The target is a CARD domain-containing protein from Biomphalaria.
Target sequence: MSGDTKTVEMDKKPKDVMKVSSHSLLECFNLEKRKSLLLQMINSINDCEIEDLIDKLFEKKVIEFHQMFTIKDGIIKKNVSDLIQGIKSESDTLLKALIEVLNEIENGQIVEEILDKNK
Starting antibody Fv, with VH and VL each numbered sequentially from 1: VH: QVQLVQSGAEVKKPGSSVKVSCKASGYSILAYNIHWVRQAPGQGLEWMGVILPRTGVTDYNQRFKGRVTITADESTSTAYMELSSLRSEDTAVYYCARDSLSGPFLRYWGQGTLVTVSS VL: DIVMTQTPLSLSVTPGQPASISCRSSRSLLDDFGDNLLHWYLQKPGQSPQLLIYKASERHIGVPDRFSGSGSGTDFTLKISRVEAEDVGVYYCSQTLQLPFTFGQGTKLEIK

Predicted structure:
């Protein structure tokens, strides 16, 4: 454990000082543990912050442009899939609202693209 | 309907700059990326760059050696491409194009803007 | 940069006859998710390019079924089963596996 980044006063440190310790944190753990911590961090941020993260990874050239589409689609698809999987019947007001809103958003463009993909 | 409407034709002198606008309608400009592609008279298509409008992240074809700048303004739903240090070989039709939910391909194109560079 | 090579560069076809355009890339366009990031555009005289086929074989909505795309990796083909007068223009293949996006030289299709 590099130890220096685990000062007892972490919750009181300025934002910039906390970032200085990130390299030492990574040095204290094996790869499997580092991955686990990264997953916990990802699970603690919202969808907008995740999309910003993906844009920043592209900006830093750690992912390709086309990979952003696949990664973002997986996130969006998971959230929408969860919402749709919660629908219990054809008379569900959420189902009716989703169809109506999707047909109105951007003049039905999203519906056209999804139907085009699934032809 | 999704539309990309570009600014009118321009005549420029060598060494000057041009800024072409691309007004998006029928969708939220933040939801999709805007690309710029040019076509010299009687020639093929050349990709210039892309902007991710939500974050402002850009990537440019290095062939332009830092002469191109792409921006977007959410409040007016308009993207811009500025090409500086114009040369006669920059005479071309300049297109904006929007990509797709289904992948990084150019689904909707503006009508094109002729930029003529002459001494 | 990925080089895209089209053949032929010019094609003259009797109406009702088939046409075939080849596109070859300097590297495989197959991504890690099984998609070929190769697309076909048509630029009709005096118009902007328009999408015909995306991901090698997927027909864009509204494109007639006489247009079909095939191929994988580095070799791709656009076929028109029966050429019509409105099919006149320049056909471009394009790759989006990596930036910069690159295009083939174009294939000009004419009616004889």
């Amino acid at each position: 454990m590099s130890g220096d980044t685990k000062t007892v006063e972490m919750d009181k440190k300025p934002k910039d000082v906390m970032k200085v310790s990130s390299h030492s944190l990574l040095e204290c753990f094996n790869l499997e543990k580092r991955k686990s911590l990264l997953l916990q961090m990802i699970n603690s941020i919202n969808d907008c912050e995740i999309e910003d993260l993906i844009d920043k990874l592209f900006e830093k050239k750690v992912i390709e442009f086309h990979q952003m589409f696949t990664i973002k689609d997986g996130i969006i698809k998971k959230n929408v899939s969860d919402l749709i999987q919660g629908i219990k019947s054809e008379s569900d007001t959420l189902l009716k609202a989703l169809i109506e809103v999707l047909n109105e958003i951007e003049n039905g463009q999203i519906v056209e693209e999804i139907l085009d993909k699934n032809k | 309907q999704v539309q990309l409407v570009q600014s009118g034709a321009e005549v420029k002198k060598p060494g000057s700059s041009v800024k072409v606008s691309c007004k998006a309608s029928g969708y939220s400009i933040l939801a999709y990326n805007i690309h710029w592609v040019r076509q010299a008279p009687g020639q093929g298509l050349e990709w210039m760059g892309v902007i991710l409008p939500r974050t402002g992240v850009t990537d440019y074809n290095q062939r332009f050696k830092g002469r191109v700048t792409i921006t977007a303004d959410e409040s007016t739903s308009t993207a811009y491409m500025e090409l500086s240090s114009l040369r006669s070989e920059d005479t071309a039709v300049y297109y904006c194009a929007r990509d797709s939910l289904s992948g990084p391909f150019l689904r909707y194109w503006g009508q094109g803007t002729l930029v003529t560079v002459s001494s | 940069d990925i080089v895209m090579t089209q053949t032929p560069l010019s094609l003259s076809v009797t109406p009702g006859q088939p046409a075939s355009i080849s596109c070859r890339s300097s590297r495989s366009l197959l991504d890690d998710f099984g998609d070929n990031l190769l697309h076909w555009y048509l630029q009709k005289p005096g118009q902007s390019p328009q999408l015909l086929i995306y991901k090698a074989s997927e027909r864009h909505i509204g494109v007639p079924d006489r247009f079909s795309g095939s191929g994988s990796g580095t070799d791709f083909t656009l076929k028109i089963s029966r050429v019509e007068a409105e099919d006149v223009g320049v056909y471009y293949c394009s790759q989006t596996l990596q930036l910069p996006f690159t295009f083939g030289q174009g294939t000009k299709l004419e009616i004889k």
Every structure and outcome below is computed, not measured: each reported effect rests on how a structure prediction model judges the interface.

Problem: The first round makes two swaps in the starting design, VH Tyr27Phe in CDR-H1 and VH Asp99Ser in CDR-H3. The model gives no trustworthy placement of this parent on the target, so the old contacts of both residues are unknown. What's the predicted effect of Tyr27Phe/Asp99Ser on binding to the target?

Solution: Neutral. The variant is modelled as about equal to the parent, which stays as it was. Phe27 lacks tyrosine's hydroxyl and Ser99 lacks aspartate's charge, but the variant has no reliable placement either, so no contacts can explain the result.

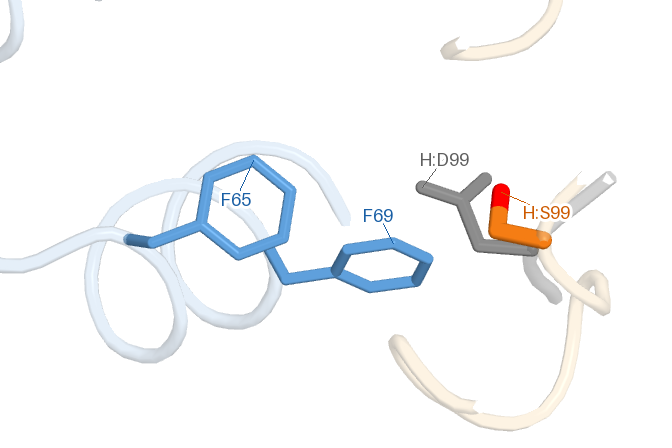
Close-up of VH Asp99Ser, with the old side chain in gray, the new one in orange and the target's Phe65 and Phe69 in blue. Here and below, any dashes link polar atoms that lie close in one sampled model; only those that persist from model to model count as bonds in the text.

Problem: The next round turns to CDR-H2 of the same parent, with VH Val50Leu and VH Val57Ala. What the two valines touch is still unknown. With Val50Leu/Val57Ala, is predicted binding to the target tightened or loosened?

Solution: Loosened, by the look of it. The variant is predicted to be worse, and the parent is kept. One swap enlarges a greasy side chain and the other trims one. Without a dependable placement before or after, the loss can't be assigned to either.

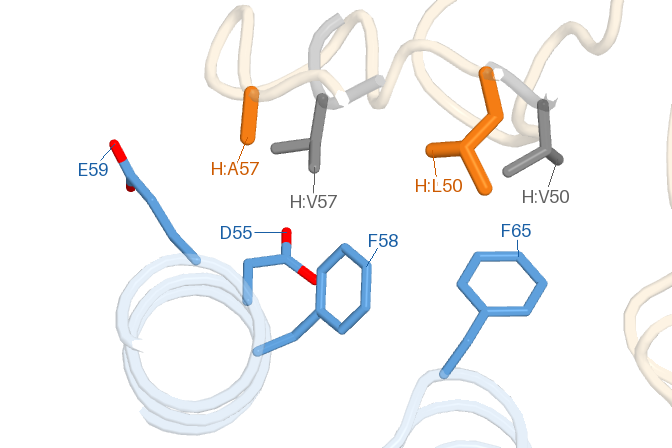
Close-up of VH Val57Ala and Val50Leu, with the target's Asp55, Phe58, Glu59 and Phe65.

Problem: Three swaps now go into the starting design together: VH Val57Ile in CDR-H2, and VL Asp32Glu and VL Phe33Tyr in CDR-L1. The old contacts remain unknown. I'd be very thankful if you could tell me whether the Val57Ile/Asp32Glu/Phe33Tyr variant is predicted to lose or gain affinity relative to the parent.

Solution: It gains affinity, according to the model. All three swaps are carried forward in the new parent. An interface now comes into focus: VH Ile57 lies against the target's Asp55, Lys56, Phe58 and Glu59; VL Glu32 hydrogen-bonds to His66 and Gln67 and also rests on Gln67; VL Tyr33 contacts Gln67 and Thr70. Isoleucine probably offers more greasy surface than valine, but the three effects aren't separated.

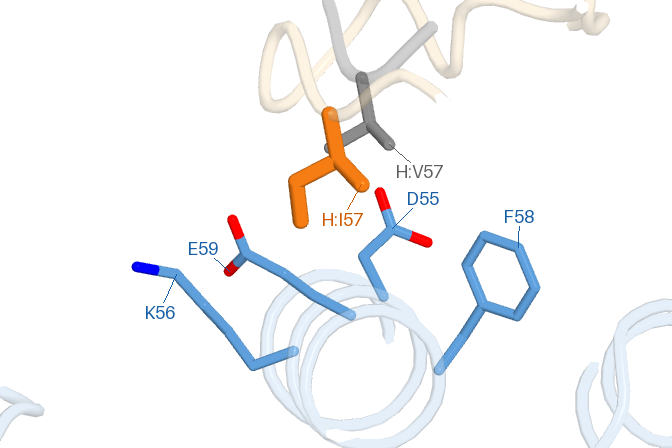
Close-up of VH Val57Ile, with the target's Asp55, Lys56, Phe58 and Glu59.

Problem: This round changes VH Thr55Tyr and VH Asp59Ile in CDR-H2, and VH Ser100Phe in CDR-H3. In the parent, Thr55 sits against the target's Asp52 and Asp55 and hydrogen-bonds to Asp55. Asp59 touches Phe58 and forms a salt bridge with Lys61, while Ser100 only grazes Phe69. If you have time, could you check for me whether Thr55Tyr/Asp59Ile/Ser100Phe is expected to give the target a stronger partner than the parent?

Solution: No, a much weaker one is predicted, so the parent stays. The variant has no reliable placement, and none of the old contacts can be counted on. Isoleucine can't form Asp59's salt bridge, which may contribute, but the three swaps can't be told apart.

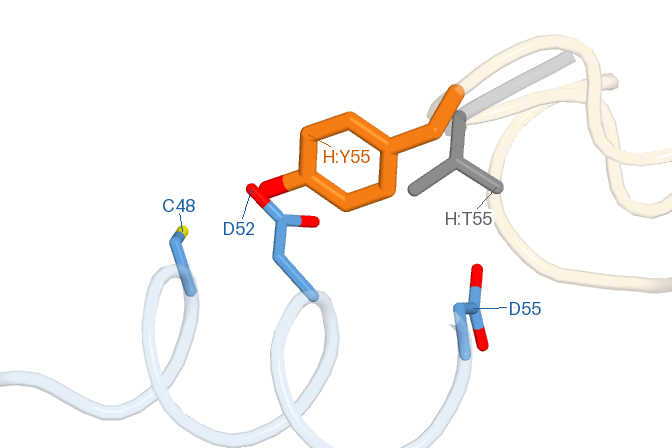
Close-up of VH Thr55Tyr, the variant laid onto the parent's pose, with the target's Cys48, Asp52 and Asp55.

Problem: Here VH Ile57Arg in CDR-H2 is paired with VL Leu97Tyr in CDR-L3. Ile57 rests on the target's Asp55, Lys56, Phe58 and Glu59. Leu97 touches His66 with its side chain and hydrogen-bonds to it through its own backbone. What's the predicted effect of Ile57Arg/Leu97Tyr on binding to the target?

Solution: Negative, and strongly so; the parent is retained. The model no longer places the binder with any confidence. Arginine brings charge to a spot where a greasy side chain met Phe58, a plausible cost even with acids nearby. The tyrosine may share the blame.

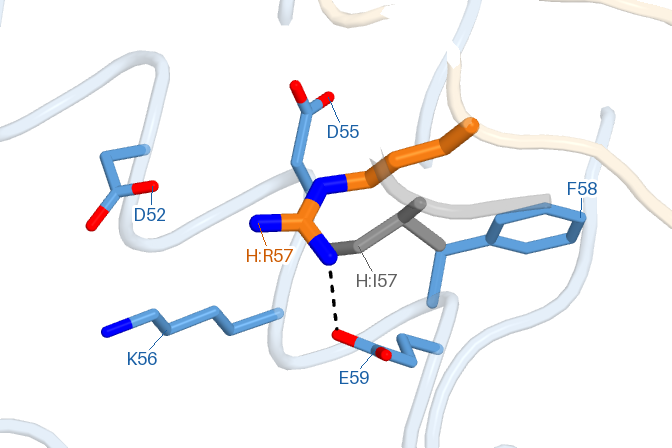
Close-up of VH Ile57Arg, with the target's Asp52, Asp55, Lys56, Phe58 and Glu59.

Problem: Three loops change at once: VH Arg54Lys in CDR-H2, VH Asp99Tyr in CDR-H3 and VL Leu37Phe in CDR-L1. Arg54 contacts the target's Cys48 and forms salt bridges with Glu51 and Asp52. Asp99 lies against Phe69, and Leu37 against His66. With Arg54Lys/Asp99Tyr/Leu37Phe, is predicted binding to the target tightened or loosened?

Solution: Loosened, by the look of it. The variant is predicted to be worse and isn't carried forward. No dependable contacts replace the old ones. Lysine keeps arginine's positive charge, so loss of charge at position 54 can't be the reason, and this round doesn't show which swap does the harm.

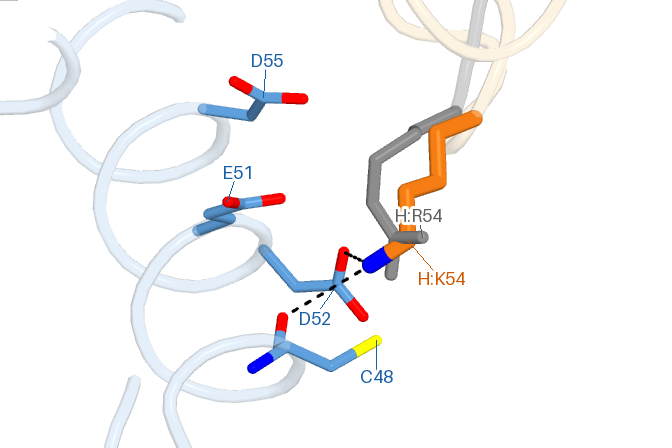
Close-up of VH Arg54Lys, with the target's Cys48, Glu51, Asp52 and Asp55.

Problem: The swaps are VH Ser28His in CDR-H1 and VH Ser100Asn in CDR-H3. Ser28 has no lasting contact with the target, and Ser100 comes only marginally near its Phe69. I'd be very thankful if you could tell me whether the Ser28His/Ser100Asn variant is predicted to lose or gain affinity relative to the parent.

Solution: It gains affinity, by a large predicted margin, and both swaps enter the new parent. Yet His28 still makes no lasting contact, Asn100 is no closer to Phe69 than serine was, and the side chain of VL Leu97 even lets go of His66. The contacts don't explain the gain, nor do they show which swap brings it.

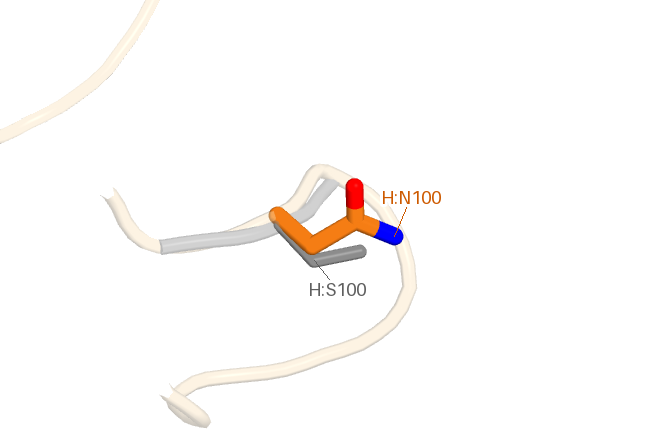
Close-up of VH Ser100Asn, the old binder laid onto the new pose, with no target residue close enough to be drawn.

Problem: This round combines VH Ile57Leu in CDR-H2, VL Asp31Thr in CDR-L1 and VL Phe101Tyr in CDR-L3. Ile57 touches the target's Asp55, Lys56, Phe58 and Glu59; Asp31 touches His66; Phe101 touches Phe65. If you have time, could you check for me whether Ile57Leu/Asp31Thr/Phe101Tyr is expected to give the target a stronger partner than the parent?

Solution: No, a far weaker one is predicted, and the parent holds. Leu57 keeps Asp55 and Glu59 but loses Lys56 and Phe58. Thr31 and Tyr101 keep their contacts, and VL Leu97 regains His66. Elsewhere, VH Leu52 loses Phe58, VH Pro104 loses Phe65, and VL Glu32 loses its hydrogen bond to His66. Leucine is as greasy as isoleucine but differently branched, so shape may matter at position 57.

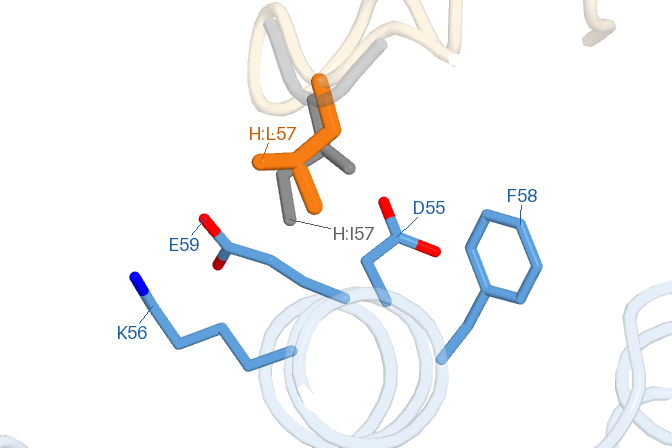
Close-up of VH Ile57Leu, with the target's Asp55, Lys56, Phe58 and Glu59.

Problem: A single swap, VL Leu37Arg, alters CDR-L1. Leu37 sits against the target's His66. What's the predicted effect of Leu37Arg on binding to the target?

Solution: Negative, by a wide margin, and the parent is unchanged. The contact with His66 can't be relied on any longer, as the variant has no trustworthy placement. With only one swap made, the predicted loss belongs to it. A likely reason is that a long, charged side chain replaces a compact greasy one.

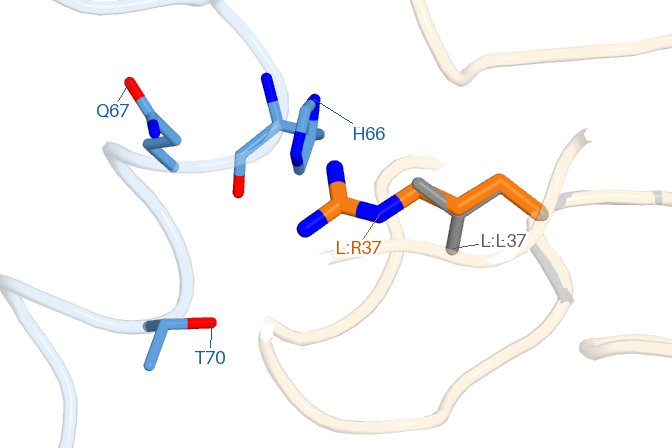
Close-up of VL Leu37Arg, the variant laid onto the parent's pose, with the target's His66, Gln67 and Thr70.

Problem: The same CDR-L1 position is tested with VL Leu37Phe, this time alone. The parent's Leu37 again starts out against the target's His66. With Leu37Phe, is predicted binding to the target tightened or loosened?

Solution: Loosened, by the look of it; the variant is predicted to be worse and is set aside. Phe37 still touches His66, and VL Leu97 gains a contact there. But VL Asp31 loses His66, and VL Glu32 loses both its hydrogen bond to His66 and its contact with Gln67. Phenylalanine is greasy too, so its larger, aromatic side chain may be what disturbs the neighbors.

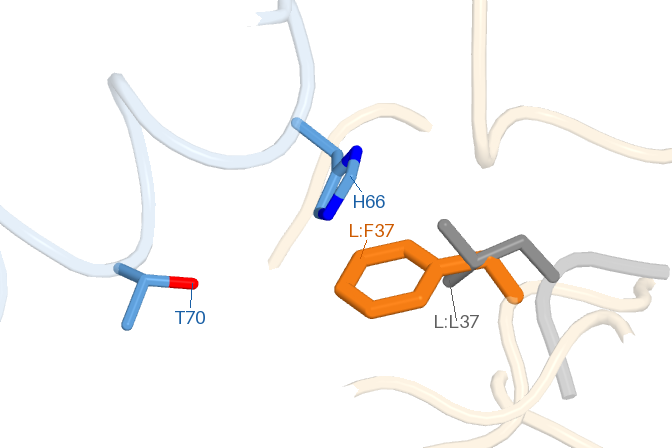
Close-up of VL Leu37Phe, with the target's His66 and Thr70.

Problem: One swap, VH Pro104Glu, is made in CDR-H3. Pro104 lies against the target's Phe65, His66 and Phe69. I'd be very thankful if you could tell me whether the Pro104Glu variant is predicted to lose or gain affinity relative to the parent.

Solution: It loses affinity in the model, and the parent stays. The binder is placed differently on the target, with Glu104 near Asp47. Two negative charges repel, and a charged side chain is a poor stand-in for proline beside phenylalanines; either could contribute.

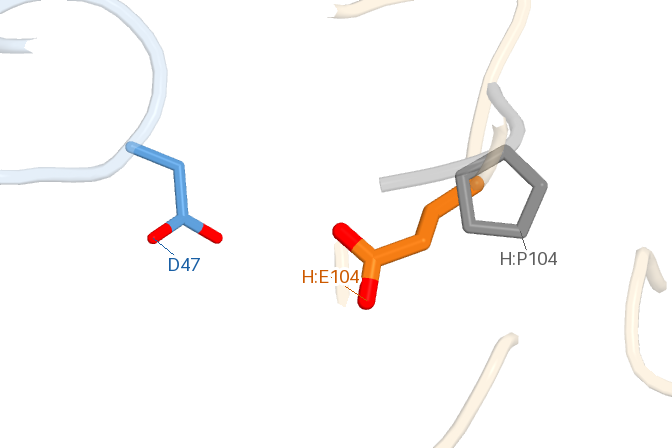
Close-up of VH Pro104Glu, the old binder laid onto the new pose, with the target's Asp47.

Problem: This round pairs VH Asn100Ser in CDR-H3 with VL Phe101Leu in CDR-L3. Asn100 makes only slight contact with the target's Phe69, while Phe101 rests on Phe65. If you have time, could you check for me whether Asn100Ser/Phe101Leu is expected to give the target a stronger partner than the parent?

Solution: No, a far weaker one is predicted, so neither swap is kept. The placement can't be trusted, and neither new residue has a dependable contact. Leucine lacks the aromatic ring that met Phe65, which may matter, but the return to serine at position 100 could also count.

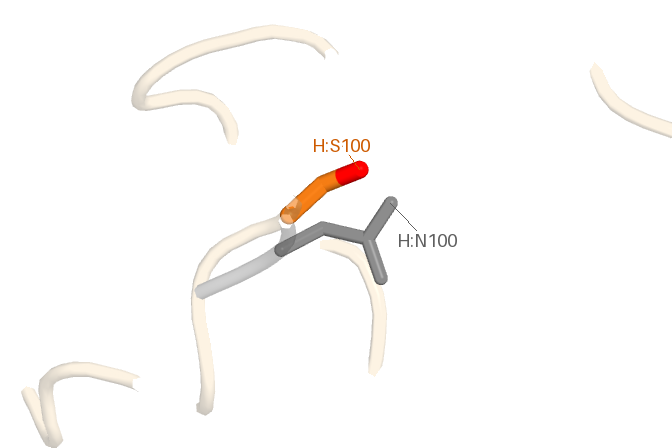
Close-up of VH Asn100Ser, with no target residue close enough to be drawn.

Problem: VH Arg54His is made alone in CDR-H2. Arg54 forms salt bridges with the target's Glu51 and Asp52. What's the predicted effect of Arg54His on binding to the target?

Solution: Negative, and by a large amount; the parent keeps its arginine. No reliable contacts remain. Histidine is shorter and mostly uncharged at neutral pH, so it probably answers the two acids poorly.

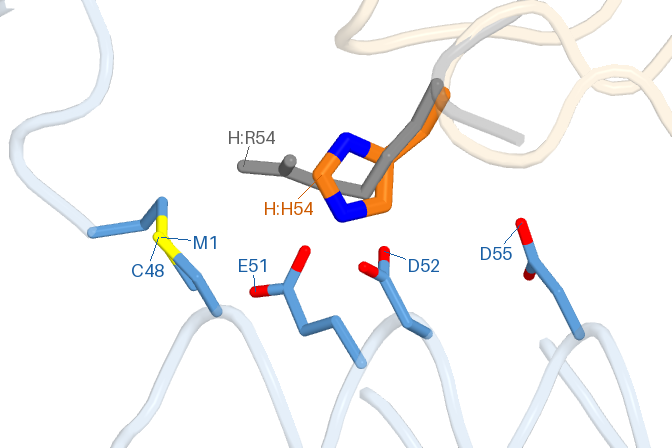
Close-up of VH Arg54His, the variant laid onto the parent's pose, with the target's Met1, Cys48, Glu51, Asp52 and Asp55.

Problem: Three CDR-H2 swaps come together: VH Val50Leu, VH Leu52Phe and VH Thr55Val. Val50 touches the target's Phe65. Leu52 touches Asp55, Phe58 and Met68. Thr55 sits against Asp52 and Asp55 and hydrogen-bonds to Asp55. With Val50Leu/Leu52Phe/Thr55Val, is predicted binding to the target tightened or loosened?

Solution: Loosened, by the look of it, and heavily; the parent remains. The model finds no dependable placement. Valine's side chain can't hydrogen-bond as threonine's can, and the other two swaps add bulk, but the round can't apportion the loss.

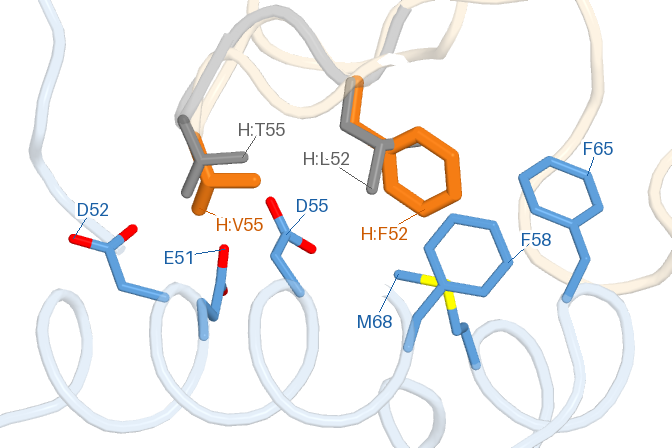
Close-up of VH Leu52Phe and Thr55Val, the variant laid onto the parent's pose, with the target's Glu51, Asp52, Asp55, Phe58, Phe65 and Met68.

Problem: VH Leu101Lys is a lone swap in CDR-H3. Leu101 has only a fleeting contact with the target's Phe69. I'd be very thankful if you could tell me whether the Leu101Lys variant is predicted to lose or gain affinity relative to the parent.

Solution: It gains affinity, the model suggests, and the swap is carried forward. Lys101 has the same marginal contact with Phe69, so the contacts don't explain the gain. Perhaps a polar, charged side chain simply suits a position with so little to touch better than a greasy one.

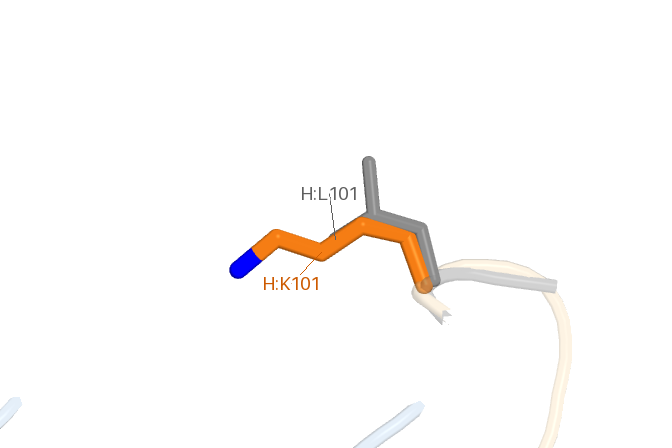
Close-up of VH Leu101Lys, with no target residue close enough to be drawn.

This last variant is the best overall, and is predicted to be far better than the starting design. It carries VH Ser28His, Val57Ile, Ser100Asn and Leu101Lys, with VL Asp32Glu and Phe33Tyr.
Final design: VH: QVQLVQSGAEVKKPGSSVKVSCKASGYHILAYNIHWVRQAPGQGLEWMGVILPRTGITDYNQRFKGRVTITADESTSTAYMELSSLRSEDTAVYYCARDNKSGPFLRYWGQGTLVTVSS VL: DIVMTQTPLSLSVTPGQPASISCRSSRSLLDEYGDNLLHWYLQKPGQSPQLLIYKASERHIGVPDRFSGSGSGTDFTLKISRVEAEDVGVYYCSQTLQLPFTFGQGTKLEIK

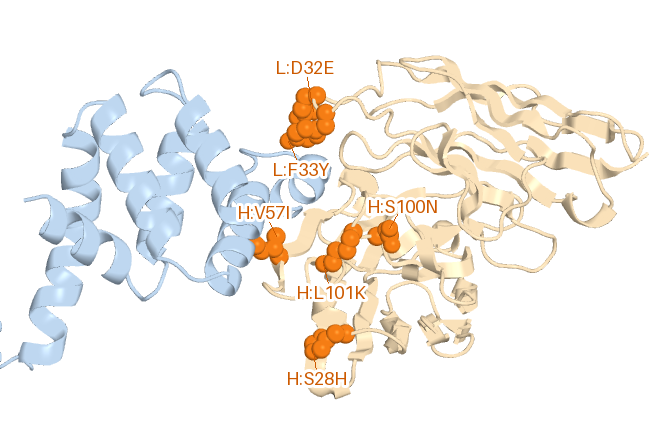
The whole final complex, target in pale blue and binder in pale orange, with the side chains that differ from the start as orange spheres.

What does this target want from a binder? The predictions favor greasy side chains around its Phe58, Phe65 and His66, ringed by polar and charged partners.

In CDR-H2, they favor arginine at VH 54, facing the target's acids; histidine alone is costly there, and lysine has been tried only alongside other swaps. Isoleucine looks best at VH 57, where alanine, arginine and leucine all appear in losing combinations, though never alone. Keeping Val50, Leu52, Thr55 and Asp59 also seems prudent, on evidence from combined swaps only.

In CDR-H3, proline at VH 104 is favored over glutamate, and lysine over leucine at VH 101. Asn100 belongs to the favored design, but its own share is unproven.

In VL, Leu37 is the clearest case: arginine and phenylalanine each do worse alone, so a compact greasy side chain is favored. Glu32 and Tyr33 come with a gain shared with VH Ile57, and Phe101 is best left alone for now.

What to avoid, then, is charge where the binder meets the phenylalanines or His66, extra bulk at VL 37, and loss of the positive charge at VH 54.